# Mutating a nanobody against a beta-lactamase hydrolase-like protein

The target is the phosphatase-like domain-containing, beta-lactamase hydrolase-like protein from Hyphomicrobiales: MNINRIADDFAVSPQISPEDVAAVKAAGYKSIICNRPDGEDMGQPEAEIIARAAEAAGLPFRHIPVVSGNITMNDLTDMAAALKELPGPVFAYCRSGGRCTNLYGAIRDRGL

The starting binder is a nanobody: EVQLVESGGGLVQAGGSLRLSCVASGIDYVLIEMAWYRQPPGNERDWVATIKFSSTKYADSVKGRFTVSRDNAKNTLYLQMNSLEPEDTATYYCWDKQGNIWGQGTLVTVSS

Predicted complex (target, then binder):
């Protein structure tokens, strides 16, 4: 599992499996965000599958889907609210982690 | 309609300074990574500088002389050009990576 820690309170990752949730918890992350819309690739776990695994492990889960190449101001607002509400450190994933990284950077760049 | 409009080009003496602006309009996504390119007369378009959040990168030929910056509130990208040399003569273009949109260009002529 590829965890890229981009801040003290925030890490990003490529797509995870339900089985990876235990390792996310063991690594000390307190909540999970999925930034990936369902149905991007064949064989992609639905966000709901990951959410149920997170709930079973006691980790709050949020699905904030963001379209690759089209990060909107609403996406930033939703993500910023989630980062304030969820217990940290926060673990976010999408296809590669790139969208998660850009969301976090844009939030910080705009002081949200 | 999405467009990027450059301005600020003109004729300037060697050793002088010039500031280019690129205003983005009609964009419904958040600007994240943008760049300046230039096309000298009769030559290919060359990369000049890139900005992504607070991170900046420069071509070796302009490093220390040019500064890229932006104002998120105005959707405006800037290029401050100092210590201009005749070889800086070119049409300067801004580029938005997310939308793959180019501006129309603004001509900079540096006379000796």
């Amino acid at each position: 599992m590829n965890i890229n820690r981009i801040a003290d309170d925030f890490a990003v990752s490529p797509q995870i499996s339900p089985e990876d949730v235990a390792a996310v918890k063991a690594a000390g992350y307190k909540s999970i965000i999925c930034n990936r819309p369902d149905g991007e690739d064949m064989g992609q776990p639905e966000a709901e599958i990951i959410a149920r695994a997170a709930e079973a492990a006691g980790l709050p889960f949020r699905h904030i889907p963001v379209v690759s190449g089209n990060i909107t101001m609403n996406d930033l607002t939703d993500m910023a609210a989630a980062l304030k509400e969820l217990p940290g450190p926060v673990f976010a994933y999408c296809r590669s982690g790139g969208r998660c990284t850009n969301l976090y950077g844009a939030i910080r760049d705009r002081g949200l | 309609e999405v467009q990027l409009v450059e301005s600020g080009g003109g004729l300037v003496q060697a050793g002088g300074s010039l500031r280019l602006s690129c205003v983005a309009s009609g964009i419904d996504y958040v600007l994240i990574e943008m760049a300046w390119y230039r096309q000298p007369p009769g030559n290919e378009r060359d990369w000049v500088a890139t900005i992504k959040f607070s991170s900046t990168k420069y071509a070796d030929s302009v490093k220390g002389r040019f500064t890229v910056s932006r104002d998120n509130a105005k959707n405006t990208l800037y290029l401050q050009m100092n210590s201009l040399e005749p070889e800086d003569t070119a049409t300067y273009y801004c580029w938005d990576k997310q939308g793959n949109i180019w501006g129309q260009g603004t001509l900079v002529t540096v006379s000796s």

Numbering is sequential along each chain, not by an antibody scheme. All structures and outcomes here are computed, and none has been confirmed by experiment.

The target site comprised a loop (G69, N70, I71, T72) and the helical residues M73, L76, N102, G105, A106, D109 and R110. The binder's CDR1 and CDR3 met the loop, with CDR1 extending onto the helices. CDR2 lay along the stretch from N102 to D109, and the binder's framework residues R70 and N72 made a salt bridge and a hydrogen bond, respectively, to target D109.

Each round mutated the parent sequence, meaning the best binder up to that point.

## Round 1: D28Y and F53N

The takeaway for D28Y with F53N was that predicted binding held about steady. In CDR1, D28 had only grazed target N70 and T72, whereas tyrosine rested against N70. In CDR2, F53 had covered target N102, G105, A106 and D109, and the smaller asparagine no longer reached N102. The binder also gained a hydrogen bond from its L31 backbone to target R110, and its I32 met target A106. Gains and losses may have cancelled, and the parent was kept.

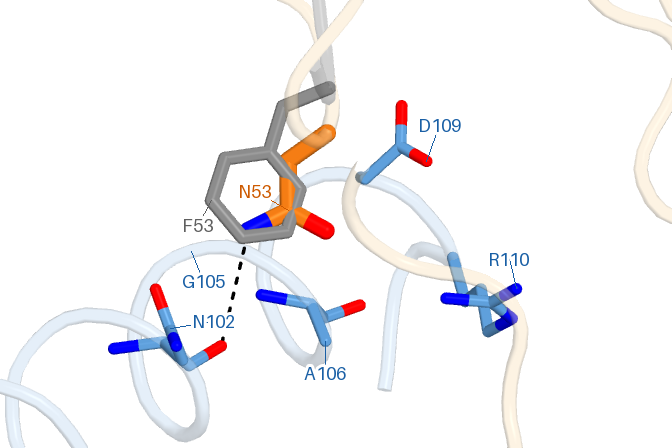
F53N beside target N102, G105, A106, D109 and R110, with the old side chain gray, the new one orange and target residues blue. Here and below, any dashes link polar atoms that lie close in one sampled model; the text follows the consensus of the predictions, so the two can differ.

## Round 2: V30S and F53Y

V30S with F53Y was predicted to be strongly unfavorable. V30, in CDR1, had made a backbone-to-backbone hydrogen bond with target I71 while nestling against T72, M73 and L76. The variant could not be placed reliably on the target. Serine may be too small and polar for that largely hydrophobic patch, though tyrosine's added hydroxyl could also have interfered.

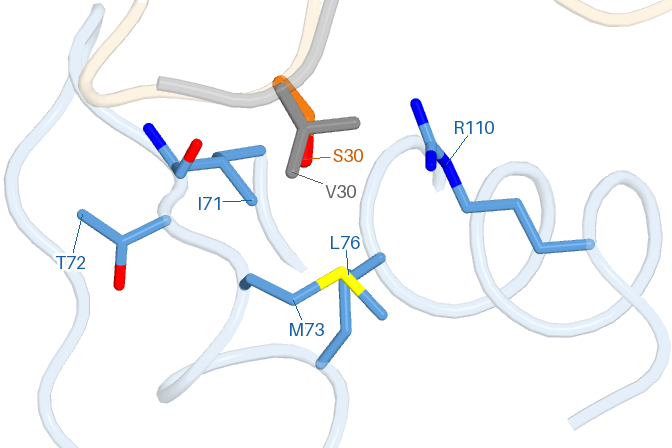
V30S, laid onto the parent's pose, near target I71, T72, M73 and L76.

## Round 3: V30I and Q98T

With V30I and Q98T, predicted binding went up. Isoleucine kept valine's backbone bond and contacts, and also pressed against target I71 and R110. In CDR3, Q98 had touched target G69 and hydrogen-bonded to the backbone of N70 and I71, but the shorter threonine merely brushed G69. Binder I32 also lost contact with I71.

Fuller hydrophobic packing at position 30 may have outweighed these losses, although neither mutation was tested alone. Both entered the parent sequence.

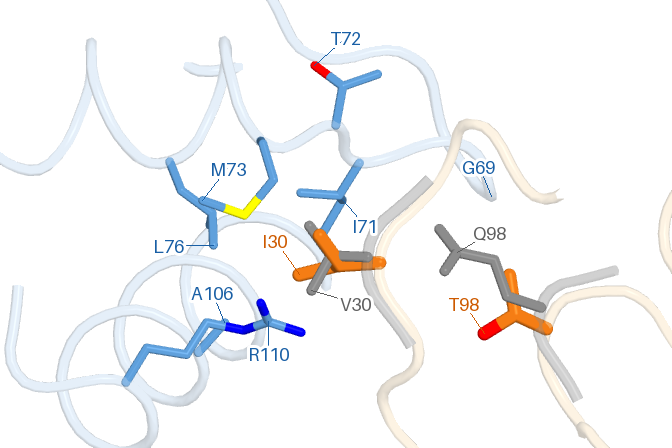
V30I and Q98T among target G69, I71, M73, L76 and R110.

## Round 4: Y29S and I32N

After Y29S and I32N, the binder was expected to hold the target far more loosely than the parent did. These CDR1 positions had leaned on target N70 and N102, respectively, and no dependable pose emerged for the variant. Both replacements offer less nonpolar surface, which may matter even against polar asparagines.

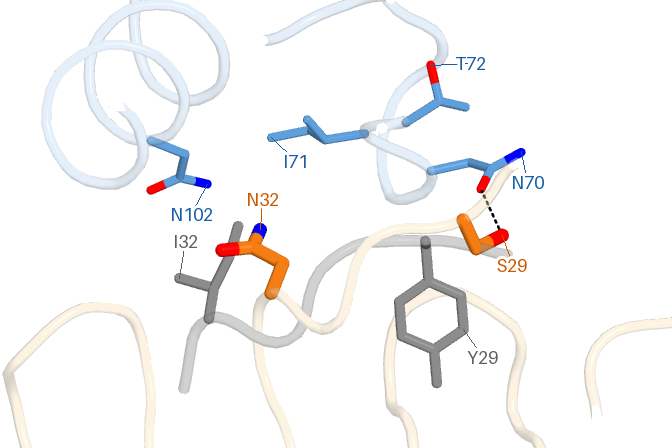
Y29S and I32N with target N70, I71, T72 and N102.

## Round 5: Y29G and I30Y

The thing to know about Y29G with I30Y is that it greatly weakened the modelled interaction, leaving the binder's position uncertain. Glycine removed the side chain that had met target N70 and probably loosened CDR1. Tyrosine may also have been too bulky for isoleucine's place against target I71, M73 and L76.

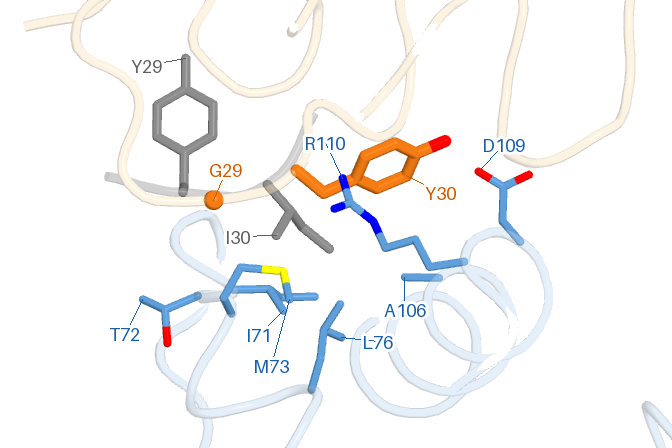
I30Y and Y29G, laid onto the parent's pose, near target I71, T72, M73 and L76.

## Round 6: D28E and I32L

For D28E with I32L, the takeaway was that predicted binding improved. D28 had lightly touched target N70 and T72, and the longer glutamate skimmed only T72. Leucine lay against target N102 as isoleucine had, while binder I30 lost its contact with target R110.

The contacts do not explain the gain. Both mutations, which altered shape while conserving chemistry, were carried into the parent sequence.

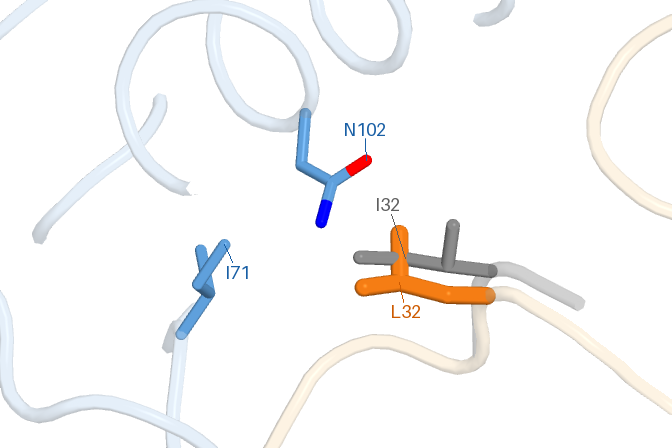
I32L next to target I71 and N102.

## Round 7: L31W and K52H

L31W with K52H was computed to be highly unfavorable. L31, in CDR1, had scarcely reached target R110, while K52, in CDR2, had hydrogen-bonded to target N102. The variant found no convincing pose. Histidine is shorter and less flexible than lysine and may have missed that bond, or tryptophan's bulk may have disturbed CDR1.

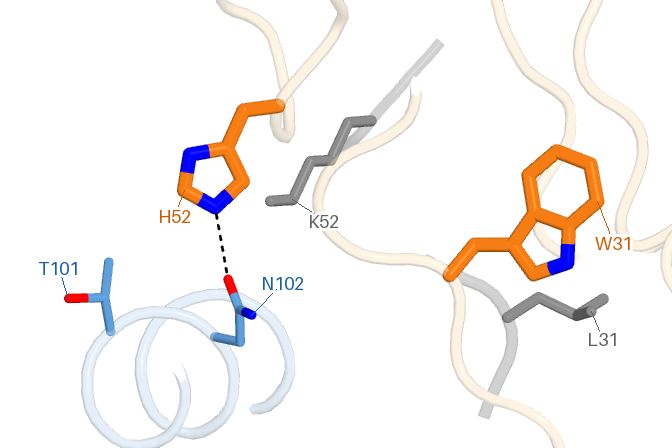
K52H and L31W with target T101 and N102.

## Round 8: Y29F and F53N

With Y29F and F53N, predicted binding went down sharply, and the arrangement of the complex became unclear. The mutations removed the hydroxyl from the residue beside target N70 and the ring covering target N102, G105, A106 and D109. F53N had been tolerated in round 1, so either Y29F was costly or asparagine depended on that earlier background, which included Y28.

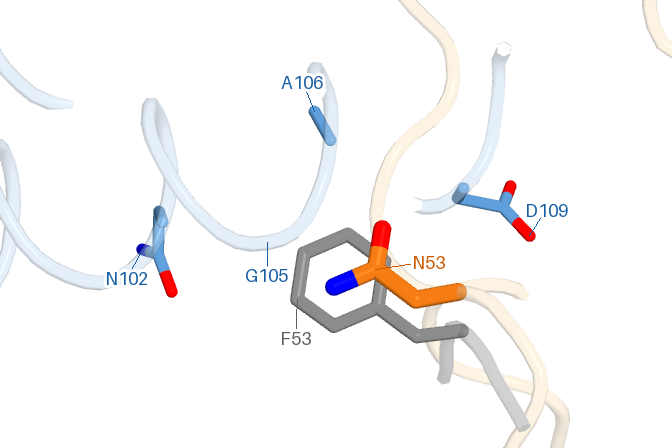
F53N facing target N102, G105, A106 and D109.

## Round 9: I30V and F53L

After I30V and F53L, the modelled hold on the target was much looser than the parent's. Valine preserved the backbone bond to target I71 and the contacts with I71, T72, M73 and L76. Leucine, however, met only target G105 and A106, giving up N102 and D109, and binder K52 lost its hydrogen bond to N102. The visible damage thus centered on CDR2, although valine's smaller size may have contributed.

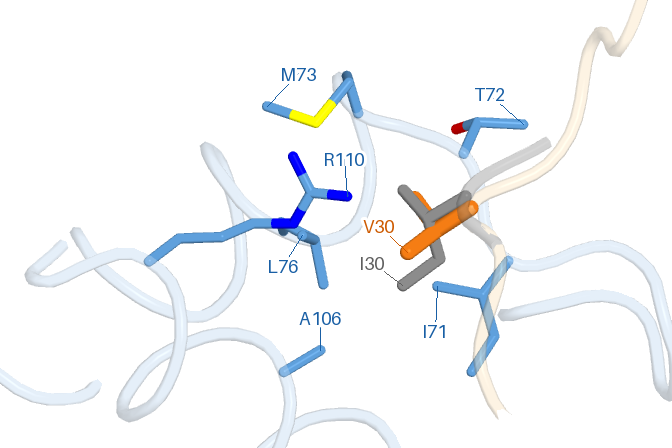
I30V against target I71, T72, M73 and L76.

## Round 10: F53M and S54G

F53M with S54G weakened the predicted interaction. Methionine reached the same target residues as phenylalanine (N102, G105, A106 and D109), and glycine, like serine, only grazed D109. The contacts therefore leave the decline unexplained. Perhaps a flat ring suits the helix surface exposed by the small G105 and A106, or glycine made CDR2 too mobile.

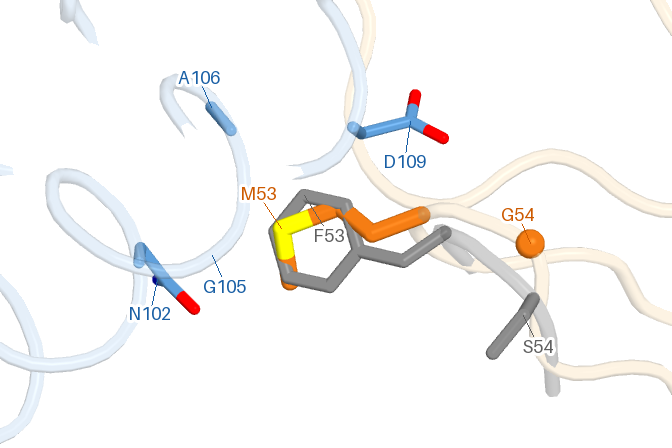
F53M and S54G along target N102, G105, A106 and D109.

## Round 11: I30F and K52T

The takeaway for I30F with K52T was that predicted binding deteriorated severely, with no trustworthy pose to inspect. Phenylalanine is hydrophobic, but its ring may not fit where isoleucine sat against target I71, M73 and L76. Threonine was probably too short to reproduce lysine's hydrogen bond to target N102.

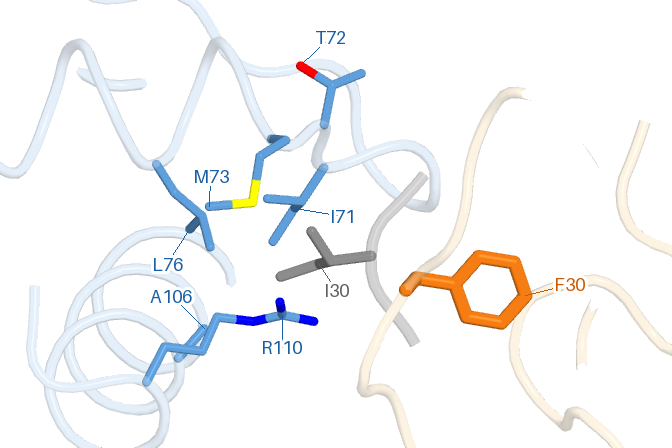
I30F, laid onto the parent's pose, near target I71, T72, M73 and L76.

## Round 12: L31P and L32I

L31P with L32I was very unfavorable for modelled binding, and the variant had no well-defined position on the target. L32I restored a residue that had sat against target N102 in earlier parents, making proline the likelier cause of the lost pose. Although L31 hardly touched target R110, proline restricts the backbone and could have distorted the neighboring bond from binder I30 to target I71.

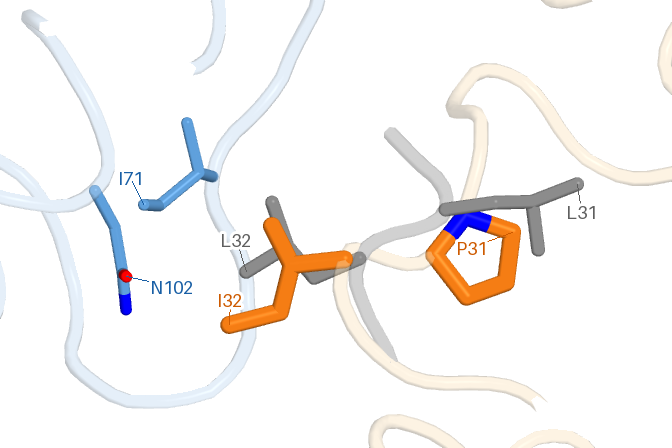
L32I and L31P, laid onto the parent's pose, with target I71 and N102.

## Round 13: Y29N and F53W

With Y29N and F53W, predicted binding fell steeply, and the binder could not be positioned with confidence. Asparagine offered less surface to target N70 than tyrosine had. Tryptophan stayed aromatic, but may have been too large for phenylalanine's place over target G105 and A106.

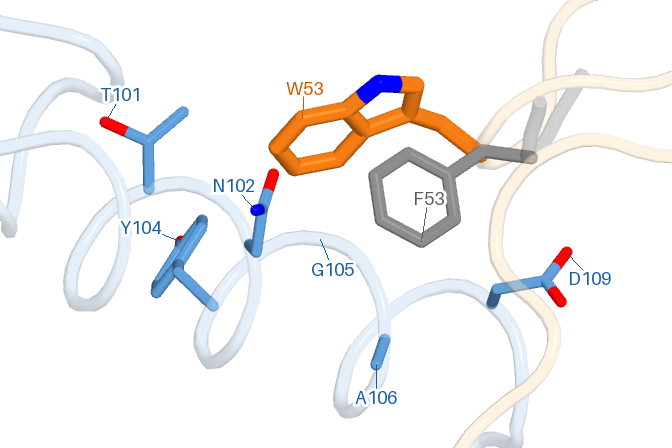
F53W near target N102, Y104, G105, A106 and D109.

## Round 14: I30E and F53T

After I30E and F53T, the binder was predicted to grip far more weakly than the parent, and its pose was unresolved. Glutamate would bring a charge to the hydrophobic patch of target I71, M73 and L76, while threonine would cover little of the helix between N102 and D109. Either could account for the loss.

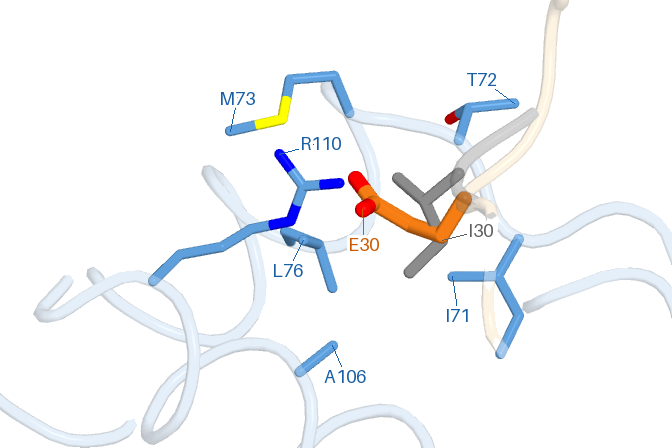
I30E, laid onto the parent's pose, near target I71, M73, L76 and R110.

## Round 15: Y29R and M34Q

The thing to know about Y29R with M34Q is that it strengthened the predicted interaction. Arginine lay against target N70 as tyrosine had, perhaps because both are long side chains with flat, polar ends. Position 34, in CDR1, made no consistent target contact before or after, and binder I30 lost its contact with target T72.

No new contact explains the gain, and an indirect effect of Q34 remains possible. Both mutations joined the parent sequence.

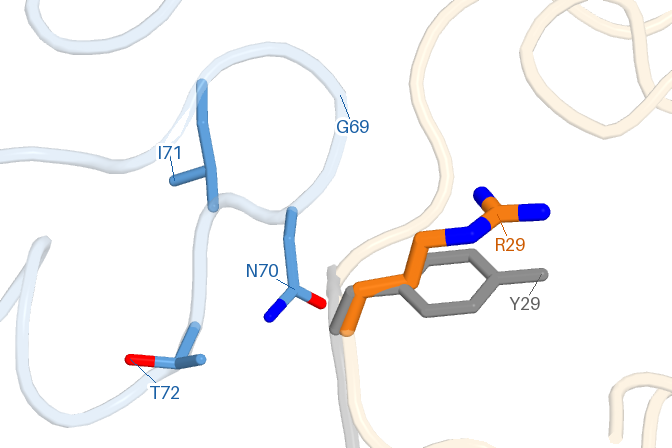
Y29R beside target G69, N70, I71 and T72.

## Round 16: I30W and F53S

For I30W with F53S, the takeaway was that predicted binding deteriorated greatly, and no reliable complex emerged. Tryptophan may have crowded target I71, M73 and L76, endangering the backbone bond to I71. Serine would have left bare much of the helix that F53 had covered. The parent was kept.

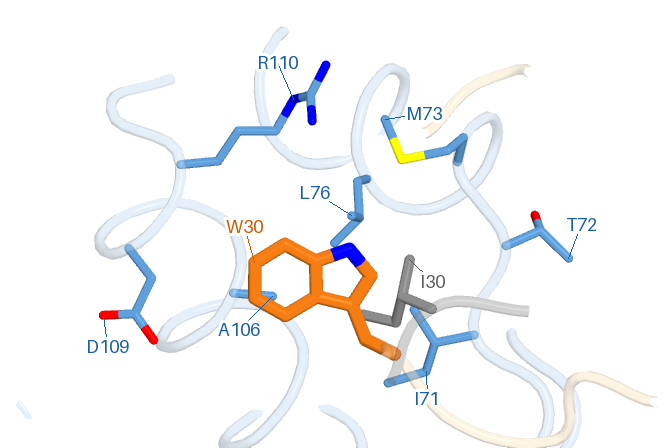
I30W near target I71, M73, L76, D109 and R110.

## What the predictions favor

The best design came from round 15 and carried D28E, Y29R, V30I, I32L, M34Q and Q98T. It was predicted to bind far better than the start, with a confidently modelled interface.

Its sequence: EVQLVESGGGLVQAGGSLRLSCVASGIERILLEQAWYRQPPGNERDWVATIKFSSTKYADSVKGRFTVSRDNAKNTLYLQMNSLEPEDTATYYCWDKTGNIWGQGTLVTVSS

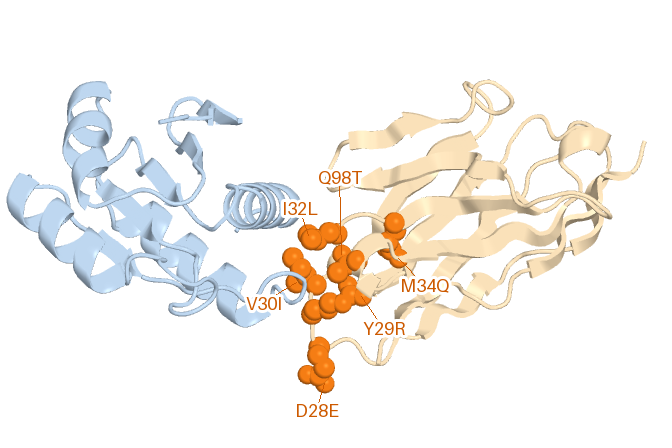
The final complex, with the target pale blue, the binder pale orange and side chains that differ from the start as orange spheres.

At the target's loop and adjoining hydrophobic patch, the predictions favor a medium-sized, branched aliphatic residue at binder position 30. Isoleucine there fitted against target I71, M73 and L76 while its backbone bonded to I71. Position 29 appears to suit a long, polar-tipped side chain, arginine or tyrosine, against target N70. At position 98, threonine beside target G69 sufficed without glutamine's hydrogen bonds.

Along the target's helix, the predictions favor phenylalanine at binder position 53, spanning N102, G105, A106 and D109. Asparagine there was tolerated in only one background. Target N102 also took an aliphatic partner in binder L32 and a hydrogen bond from binder K52. The binder's framework N72 bonded to target D109 and rested against R110, but was never varied.

Because mutations always came in pairs, these preferences remain inferences. With that caution, the predictions argue against aromatic, small polar or acidic residues at binder position 30, small residues at 29, proline or tryptophan at 31, asparagine at 32, and replacing K52 or F53.